# Mutating a nanobody against a polymerase nucleotidyl transferase domain-containing protein

Target sequence: MNRENLVRTIKEILQSSGIKKAYLFGSFARNEKKYHDIDIAIKPPKDFSLLDLAHLENVLEDKTNKKIDIGTIDSIHPLVKKYVKKDLIALL

Starting nanobody: QVQLVESGGGLVQTGDSLRLSCAASGRTISNLNMGWFRQAPGKERELVAAITWFIGSAYYADFAKGRFTISRDNAKNMLYLRMSSLKPEDTAVYYCAAEVLPPGGTFGSSIFYWGQGTQVTVSS

Here is the predicted structure of the unmutated complex.
């Protein structure tokens, strides 16, 4: 699956799961030739829980056949957060 | 508050099937995130399968895909795990879990309610 199709698939799944704000970051977001996983940060909607996040990660991995590292934007360490914000690519 | 009681574990042979049951009381489970976890001796507890509110399909860990099926009976307030093609590495204590987000809680504030667990032992 090429980059354009991966991004479209990820967007569709996030939208169908009720996610309204999400970002790519890391090596995939920078369009690097070599990457180990696709890094995604979301703003969790109201009542979204830890099991929902684990389930969402699993759905993304199944549909893309890529390793997904998904977390919330608020869980990023403060020192790293400054650099991640500069490199964020909005998905939604 | 949710009380969970697992049943259906036992000693079986490689290739056998088992159906685990989880009886819930204290509140209905129809809108709760529910899951099955397992823990083998010396290993961390791991998620096996889940039914969650935000996602339209069941979650399965890689080792469970194609072999295990999670289901929920809302009328009986029961959660099930049907396990087929069992292997020795499936040997573990299996726990039913319900995830509840406290009123006014934020992401990461989840409270998990656990059953006491049911032992599944798969001999070669």
């Amino acid at each position: 699956m090429n980059r354009e199709n991966l991004v479209r698939t990820i967007k569709e799944i996030l939208q169908s799961s009720g996610i309204k704000k999400a970002y790519l970051f890391g090596s995939f977001a920078r369009n690097e030739k070599k990457y180990h996983d696709i890094d995604i940060a979301i703003k969790p909607p109201k009542d979204f829980s830890l099991l929902d996040l684990a389930h969402l990660e699993n759905v993304l991995e199944d549909k893309t056949n890529k390793k997904i590292d998904i977390g919330t934007i608020d869980s990023i360490h403060p020192l790293v957060k400054k650099y991640v914000k500069k490199d964020l690519i909005a998905l939604l | 508050q949710v009380q969970l009681v697992e049943s259906g574990g036992g000693l079986v042979q490689t290739g056998d099937s088992l159906r685990l049951s989880c009886a819930a009381s204290g509140r209905t489970i129809s809108n709760l995130n529910m899951g099955w976890f397992r823990q083998a001796p010396g290993k961390e507890r791991e998620l096996v399968a889940a039914i969650t509110w935000f996602i339209g399909s069941a979650y399965y860990a890689d080792f469970a895909k194609g072999r295990f099926t999670i289901s929920r009976d809302n009328a009986k307030n029961m959660l099930y795990l049907r396990m087929s093609s069992l292997k020795p590495e499936d040997t573990a204590v299996y726990y039913c879990a319900a995830e509840v987000l406290p009123p006014g809680g934020t992401f990461g504030s989840s409270i998990f309610y656990w059953g006491q667990g049911t032992q599944v032992t798969v001999s070669s």

The site on this polymerase nucleotidyl transferase domain-containing protein includes helical residues (Ser17, Leu50 through Leu56, Asn58, Asp62), loop residues (Gly18, Pro44 through Lys46, Phe48, Ser49) and Thr72 on a strand. Numbering runs sequentially along each chain and follows no antibody scheme. All structures and binding outcomes here are predictions, with no measurements behind them.

The starting nanobody, which cannot be placed reliably on the target, is the first running best. Each variant adds a binder mutation to the running best and is compared with it.

1. Should leucine in place of Phe112, in CDR3, be kept or cut? Cut; predicted binding worsens. Neither design has a dependable position on the target, so contacts cannot explain the preference for the aromatic ring.

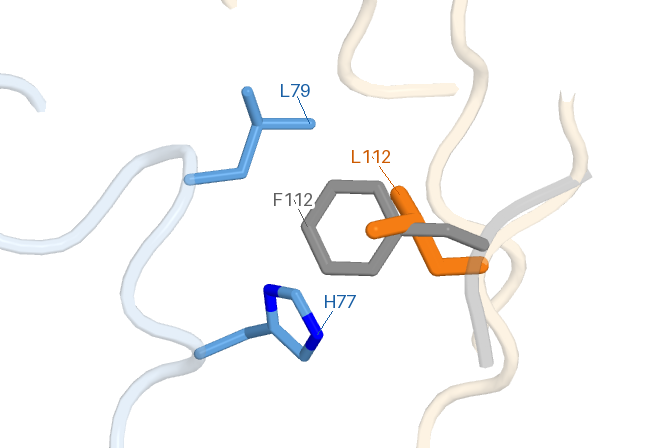
Leucine (orange) in place of Phe112 (gray) near target His77 and Leu79 (blue), with the old binder laid onto the new pose. Dashes in these pictures mark polar contacts in a single prediction; some don't hold up in repeat predictions, and the text doesn't count them.

2. Is tyrosine in place of Ser110, in CDR3, tolerated without loss of predicted affinity? No, the computed affinity falls. A large ring replaces a small polar side chain, but the complex remains too uncertain to suggest a cause.

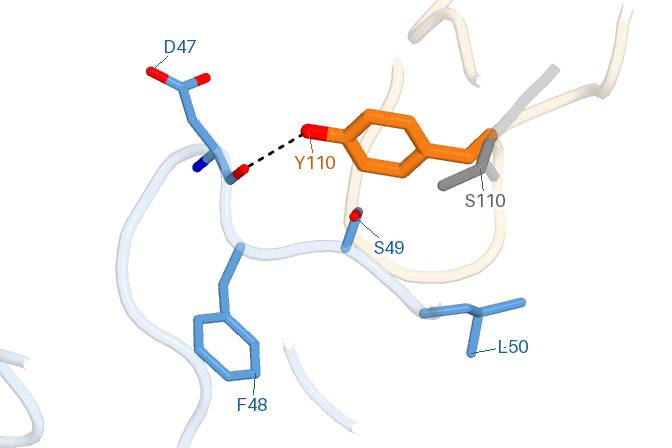
Tyrosine in place of Ser110, with target Asp47, Phe48, Ser49 and Leu50.

3. Is the variant with serine in place of Phe107, in CDR3, expected to keep, gain or lose binding? It is likely to lose binding. Removing a broad hydrophobic surface may matter, although neither structure is reliable enough to show how.

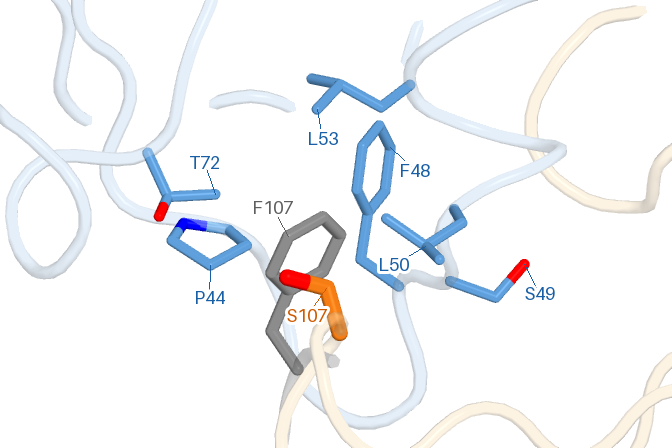
Serine in place of Phe107, with target Pro44, Phe48, Leu50 and Leu53.

4. Would tryptophan in place of Phe107 improve on the running best? No, it is a predicted setback, and the docking stays unresolved. Since both a smaller and a larger side chain fare worse, phenylalanine may be near the preferred size.

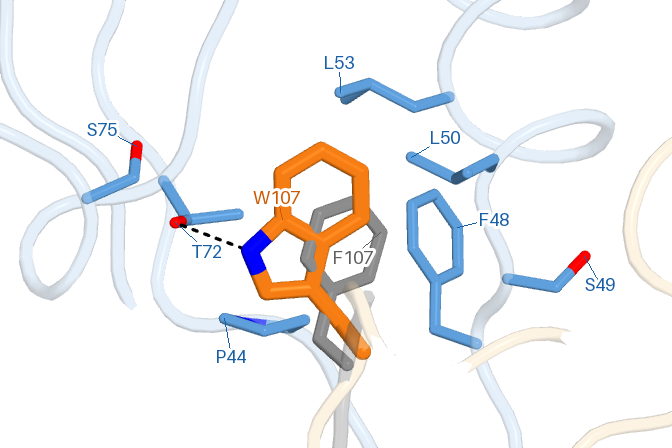
Tryptophan in place of Phe107, with target Pro44, Phe48, Leu53, Thr72 and Ser75.

5. Does glutamine in place of Ser57, in CDR2, improve complementarity with the target? No, modelled binding worsens. There are no trustworthy contacts to explain the cost of the longer side chain, and the starting nanobody remains the running best.

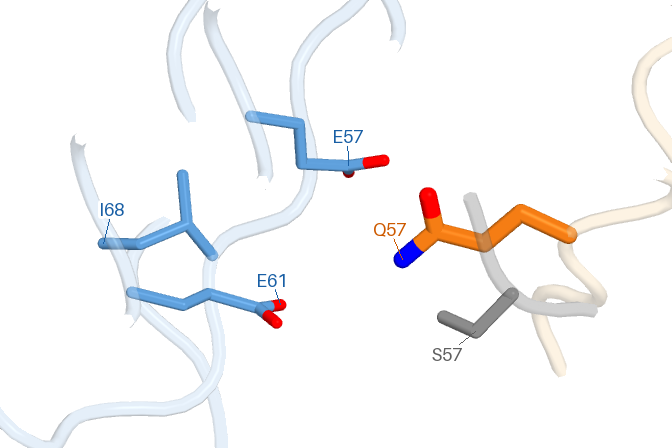
Glutamine in place of Ser57 near target Glu57, Glu61 and Ile68, with the old binder laid onto the new pose.

6. What is the call on phenylalanine in place of Ile55, in CDR2: keep, cut or indifferent? Keep; predicted binding improves greatly. The previously unplaced nanobody now has a well-defined position, with the new ring against target Ser17, Phe48, Asp52, His55 and Leu56. A flat aromatic group probably fills this patch better than branched isoleucine. This variant becomes the running best.

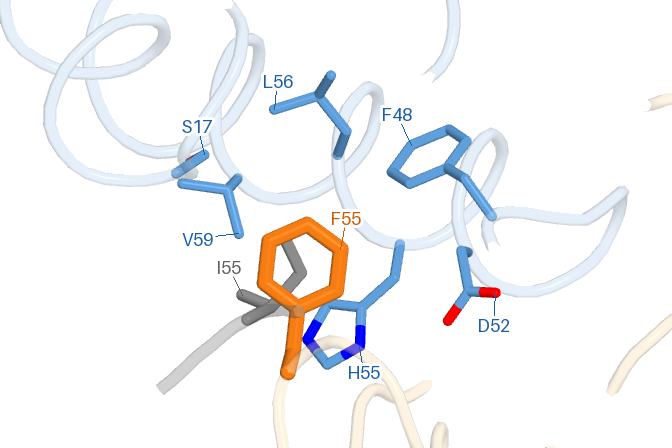
Phenylalanine in place of Ile55, with target Ser17, Phe48, Asp52, His55 and Leu56.

7. Can the binder take glutamate in place of Tyr59, in CDR2, without losing predicted affinity? No, the computed loss is large. Tyrosine hydrogen-bonds to the backbone of target Leu51 and lies against target Ala54, His55 and Asn58. With glutamate the placement becomes uncertain, perhaps because a charge is costly to bury against this helix.

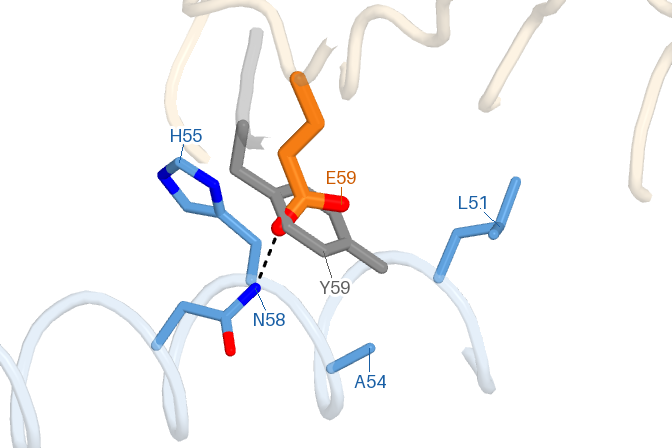
Glutamate in place of Tyr59, with target Leu51, Ala54, His55 and Asn58.

8. Should we expect phenylalanine in place of Leu101, in CDR3, to preserve, strengthen or weaken binding? It is expected to weaken it sharply. Leucine rests against target Asp47, whereas the variant has no reliable binding mode. The bulkier ring may not fit beside this target loop.

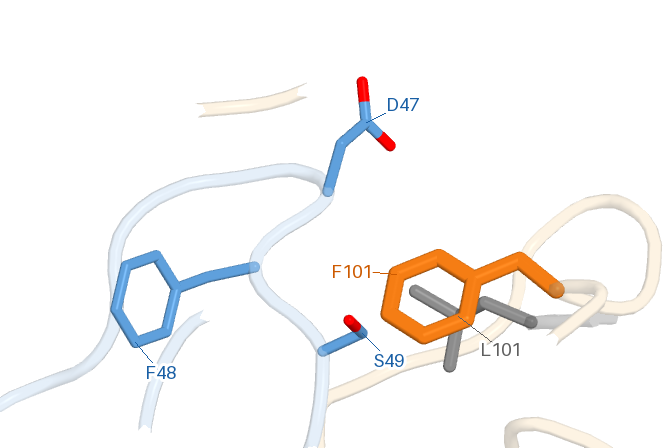
Phenylalanine in place of Leu101, with target Asp47, Phe48 and Ser49.

9. Would switching to tyrosine in place of Phe54, in CDR2, give a better binder? Yes, it is a predicted improvement, and it is carried forward. The ring retains contact with target Pro45, Phe48 and Asp52, though its backbone hydrogen bond to Asp52 is not seen in this model. It now also meets target Ser17 and hydrogen-bonds to that residue's backbone, so the added hydroxyl probably explains the gain.

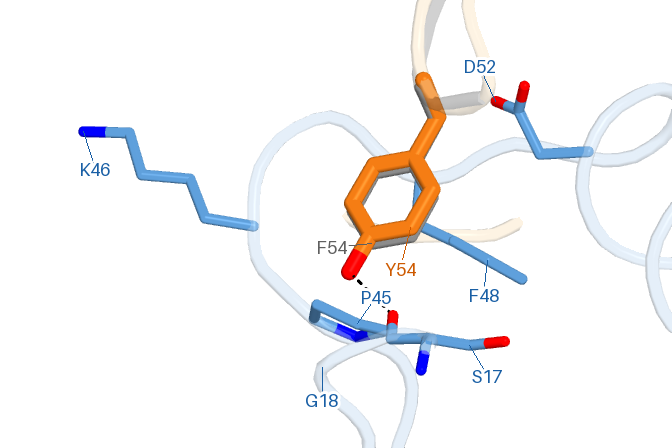
Tyrosine in place of Phe54, with target Ser17, Pro45, Phe48 and Asp52.

10. Does methionine in place of Tyr59 make the surfaces a better match? Yes, computed binding improves, and the mutation is retained. Methionine gives up the hydrogen bond to target Leu51 and the contact with target Ala54 but stays against His55 and Asn58. Elsewhere, binder Leu47 now meets target Leu51, and binder Trp53 meets target Asp47. A flexible side chain without glutamate's charge may let the surfaces settle together.

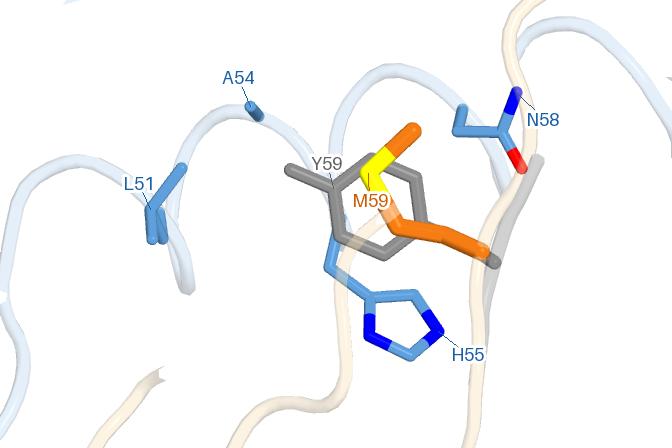
Methionine in place of Tyr59, with target Leu51, Ala54, His55 and Asn58.

11. Do we keep or cut histidine in place of Thr52, in CDR2? Cut; predicted binding is far worse. Threonine nestles among target Leu51, Asp52 and His55 and hydrogen-bonds to His55. With histidine no dependable complex emerges, suggesting too little room for a ring.

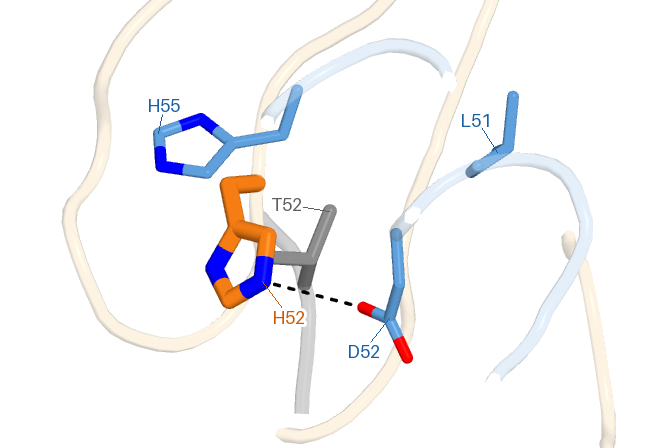
Histidine in place of Thr52, with target Leu51, Asp52 and His55.

12. Is glutamate in place of Ser57 tolerated? No, predicted affinity drops. Both side chains only graze target His55, so the contacts leave this unexplained. Neutral glutamine also fares worse here, which hints that charge is not the whole reason.

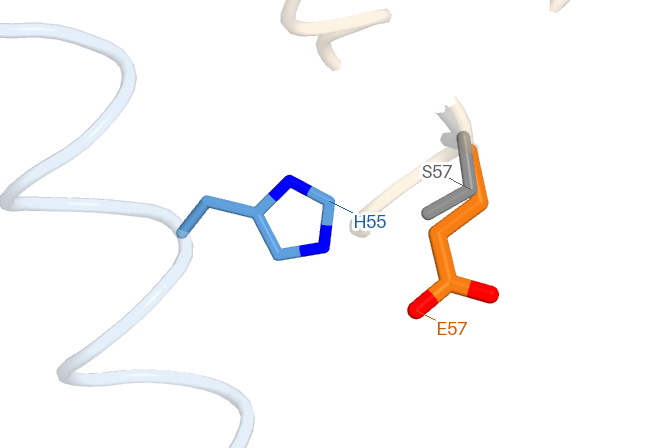
Glutamate in place of Ser57, with target His55.

13. With valine in place of Trp53, in CDR2, is binding expected to hold, rise or fall? It is predicted to rise, making this the running best. Tryptophan leans on target Asp47, while valine merely brushes target Asp52. The contacts do not explain the gain, though a smaller residue might help its CDR2 neighbours seat.

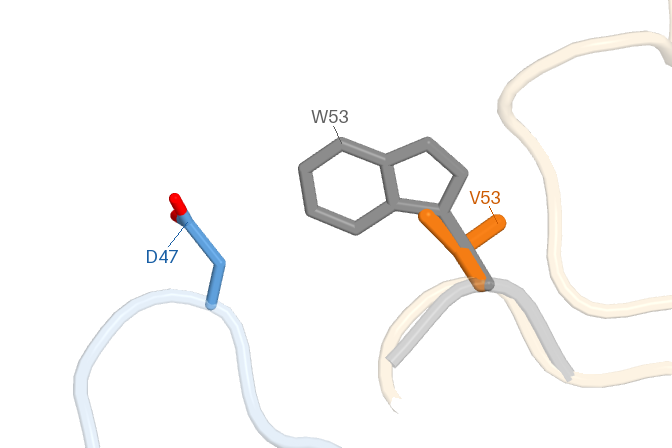
Valine in place of Trp53, with target Asp47.

14. Would serine in place of Phe55 be an advance on the running best? No, it is a major predicted setback. The ring's packing against target Ser17, Phe48, Asp52, His55 and Leu56 gives way to a hydrogen bond with His55. Binder Tyr54 also loses its backbone hydrogen bond to target Asp52, which is present in the running best. New contacts from binder Ser57 to target His55 and binder Met59 to target Ala54 apparently cannot compensate.

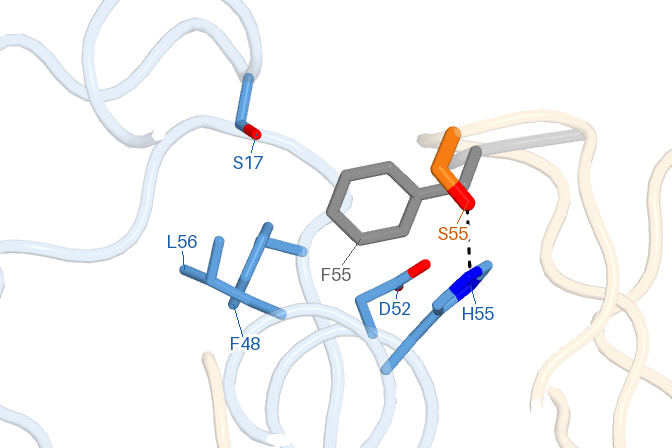
Serine in place of Phe55, with target Ser17, Phe48, Asp52, His55 and Leu56.

15. Does aspartate in place of Glu99, in CDR3, improve the fit? No, modelled binding worsens. Both acids hydrogen-bond to target Ser49 and the backbone of Leu50 and Leu51. The shorter one loses packing against Ser49 and Leu50, so reach seems to matter, even though binder Ala50 gains contact with target Leu51.

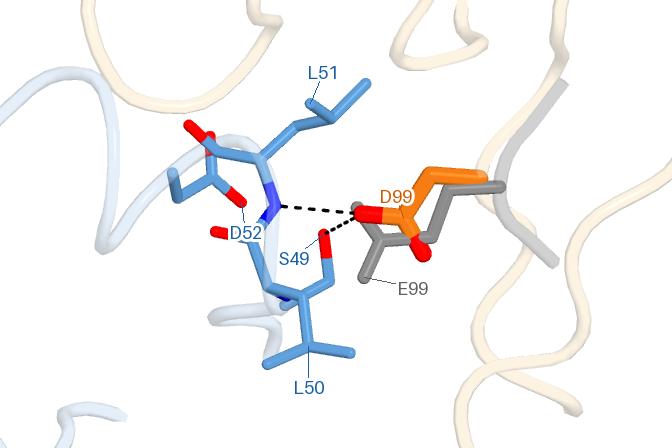
Aspartate in place of Glu99, with target Ser49, Leu50, Leu51 and Asp52.

16. Does predicted affinity survive asparagine in place of Tyr54? No, it falls steeply. Asparagine touches and hydrogen-bonds to target Asp52 but loses tyrosine's contacts with Ser17, Pro45 and Phe48. Binder Phe55 also parts from target Phe48, suggesting that the adjacent binder rings support each other.

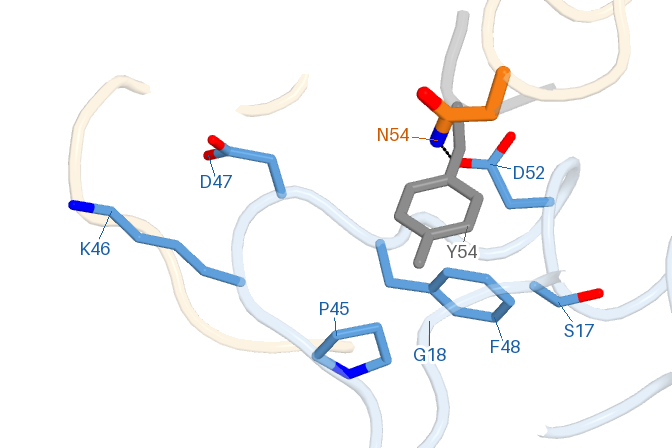
Asparagine in place of Tyr54, with target Ser17, Pro45, Phe48 and Asp52.

17. Keep, cut or indifferent on tyrosine in place of Phe107? Indifferent; predicted binding is about level, and the running best stands. Either ring sits against target Pro44, Phe48, Ser49, Leu50, Leu53 and Thr72. The hydroxyl adds no hydrogen bond to the target, and binder Tyr54 loses its backbone bond to target Asp52 without evident cost.

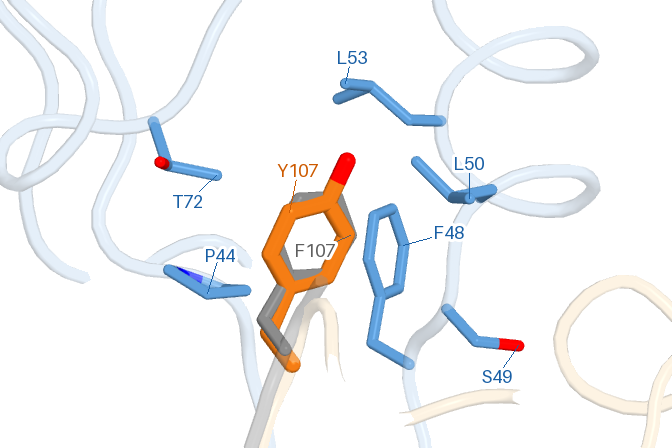
Tyrosine in place of Phe107, with target Pro44, Phe48, Leu50, Leu53 and Thr72.

The best design overall carries Val53, Tyr54, Phe55 and Met59, all in CDR2. It is predicted to bind far better than the start, through a confidently modelled interface.

Final nanobody: QVQLVESGGGLVQTGDSLRLSCAASGRTISNLNMGWFRQAPGKERELVAAITVYFGSAMYADFAKGRFTISRDNAKNMLYLRMSSLKPEDTAVYYCAAEVLPPGGTFGSSIFYWGQGTQVTVSS

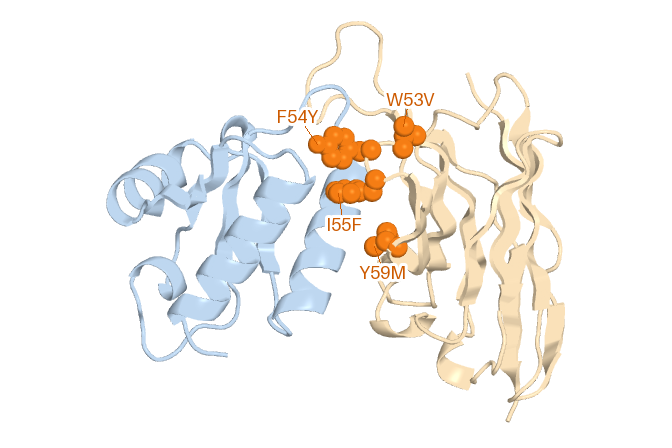
The whole final complex, with the target pale blue, the binder pale orange and the mutated side chains as orange spheres.

The predictions favor a binder that surrounds target Phe48 with aromatic rings: phenylalanine at binder position 55, tyrosine at 54 to reach the backbone of target Ser17, and phenylalanine or tyrosine at 107. Target Leu50 and Leu51 take hydrophobic cover from binder Phe112, while binder Glu99 has the length to pack there and hydrogen-bond to their backbone. Compact Thr52 and uncharged, flexible Met59 on the binder suit the helix around target His55, and valine is preferred to tryptophan at binder position 53.

The final model also hydrogen-bonds binder Asn33 to target Ser49 and Asp52, and the backbone of binder Tyr60 to target Asn58. Target Asp62 forms a salt bridge with binder Lys65 but lies near the like charge of binder Asp62. None of these binder positions is tested by mutation.

On the binder, the predictions argue most strongly against small polar residues at 54 or 55, glutamate at 59, histidine at 52 and phenylalanine at 101. They also disfavor lengthening Ser57, shortening Glu99, greatly resizing Phe107, and placing tyrosine at 110 or leucine at 112.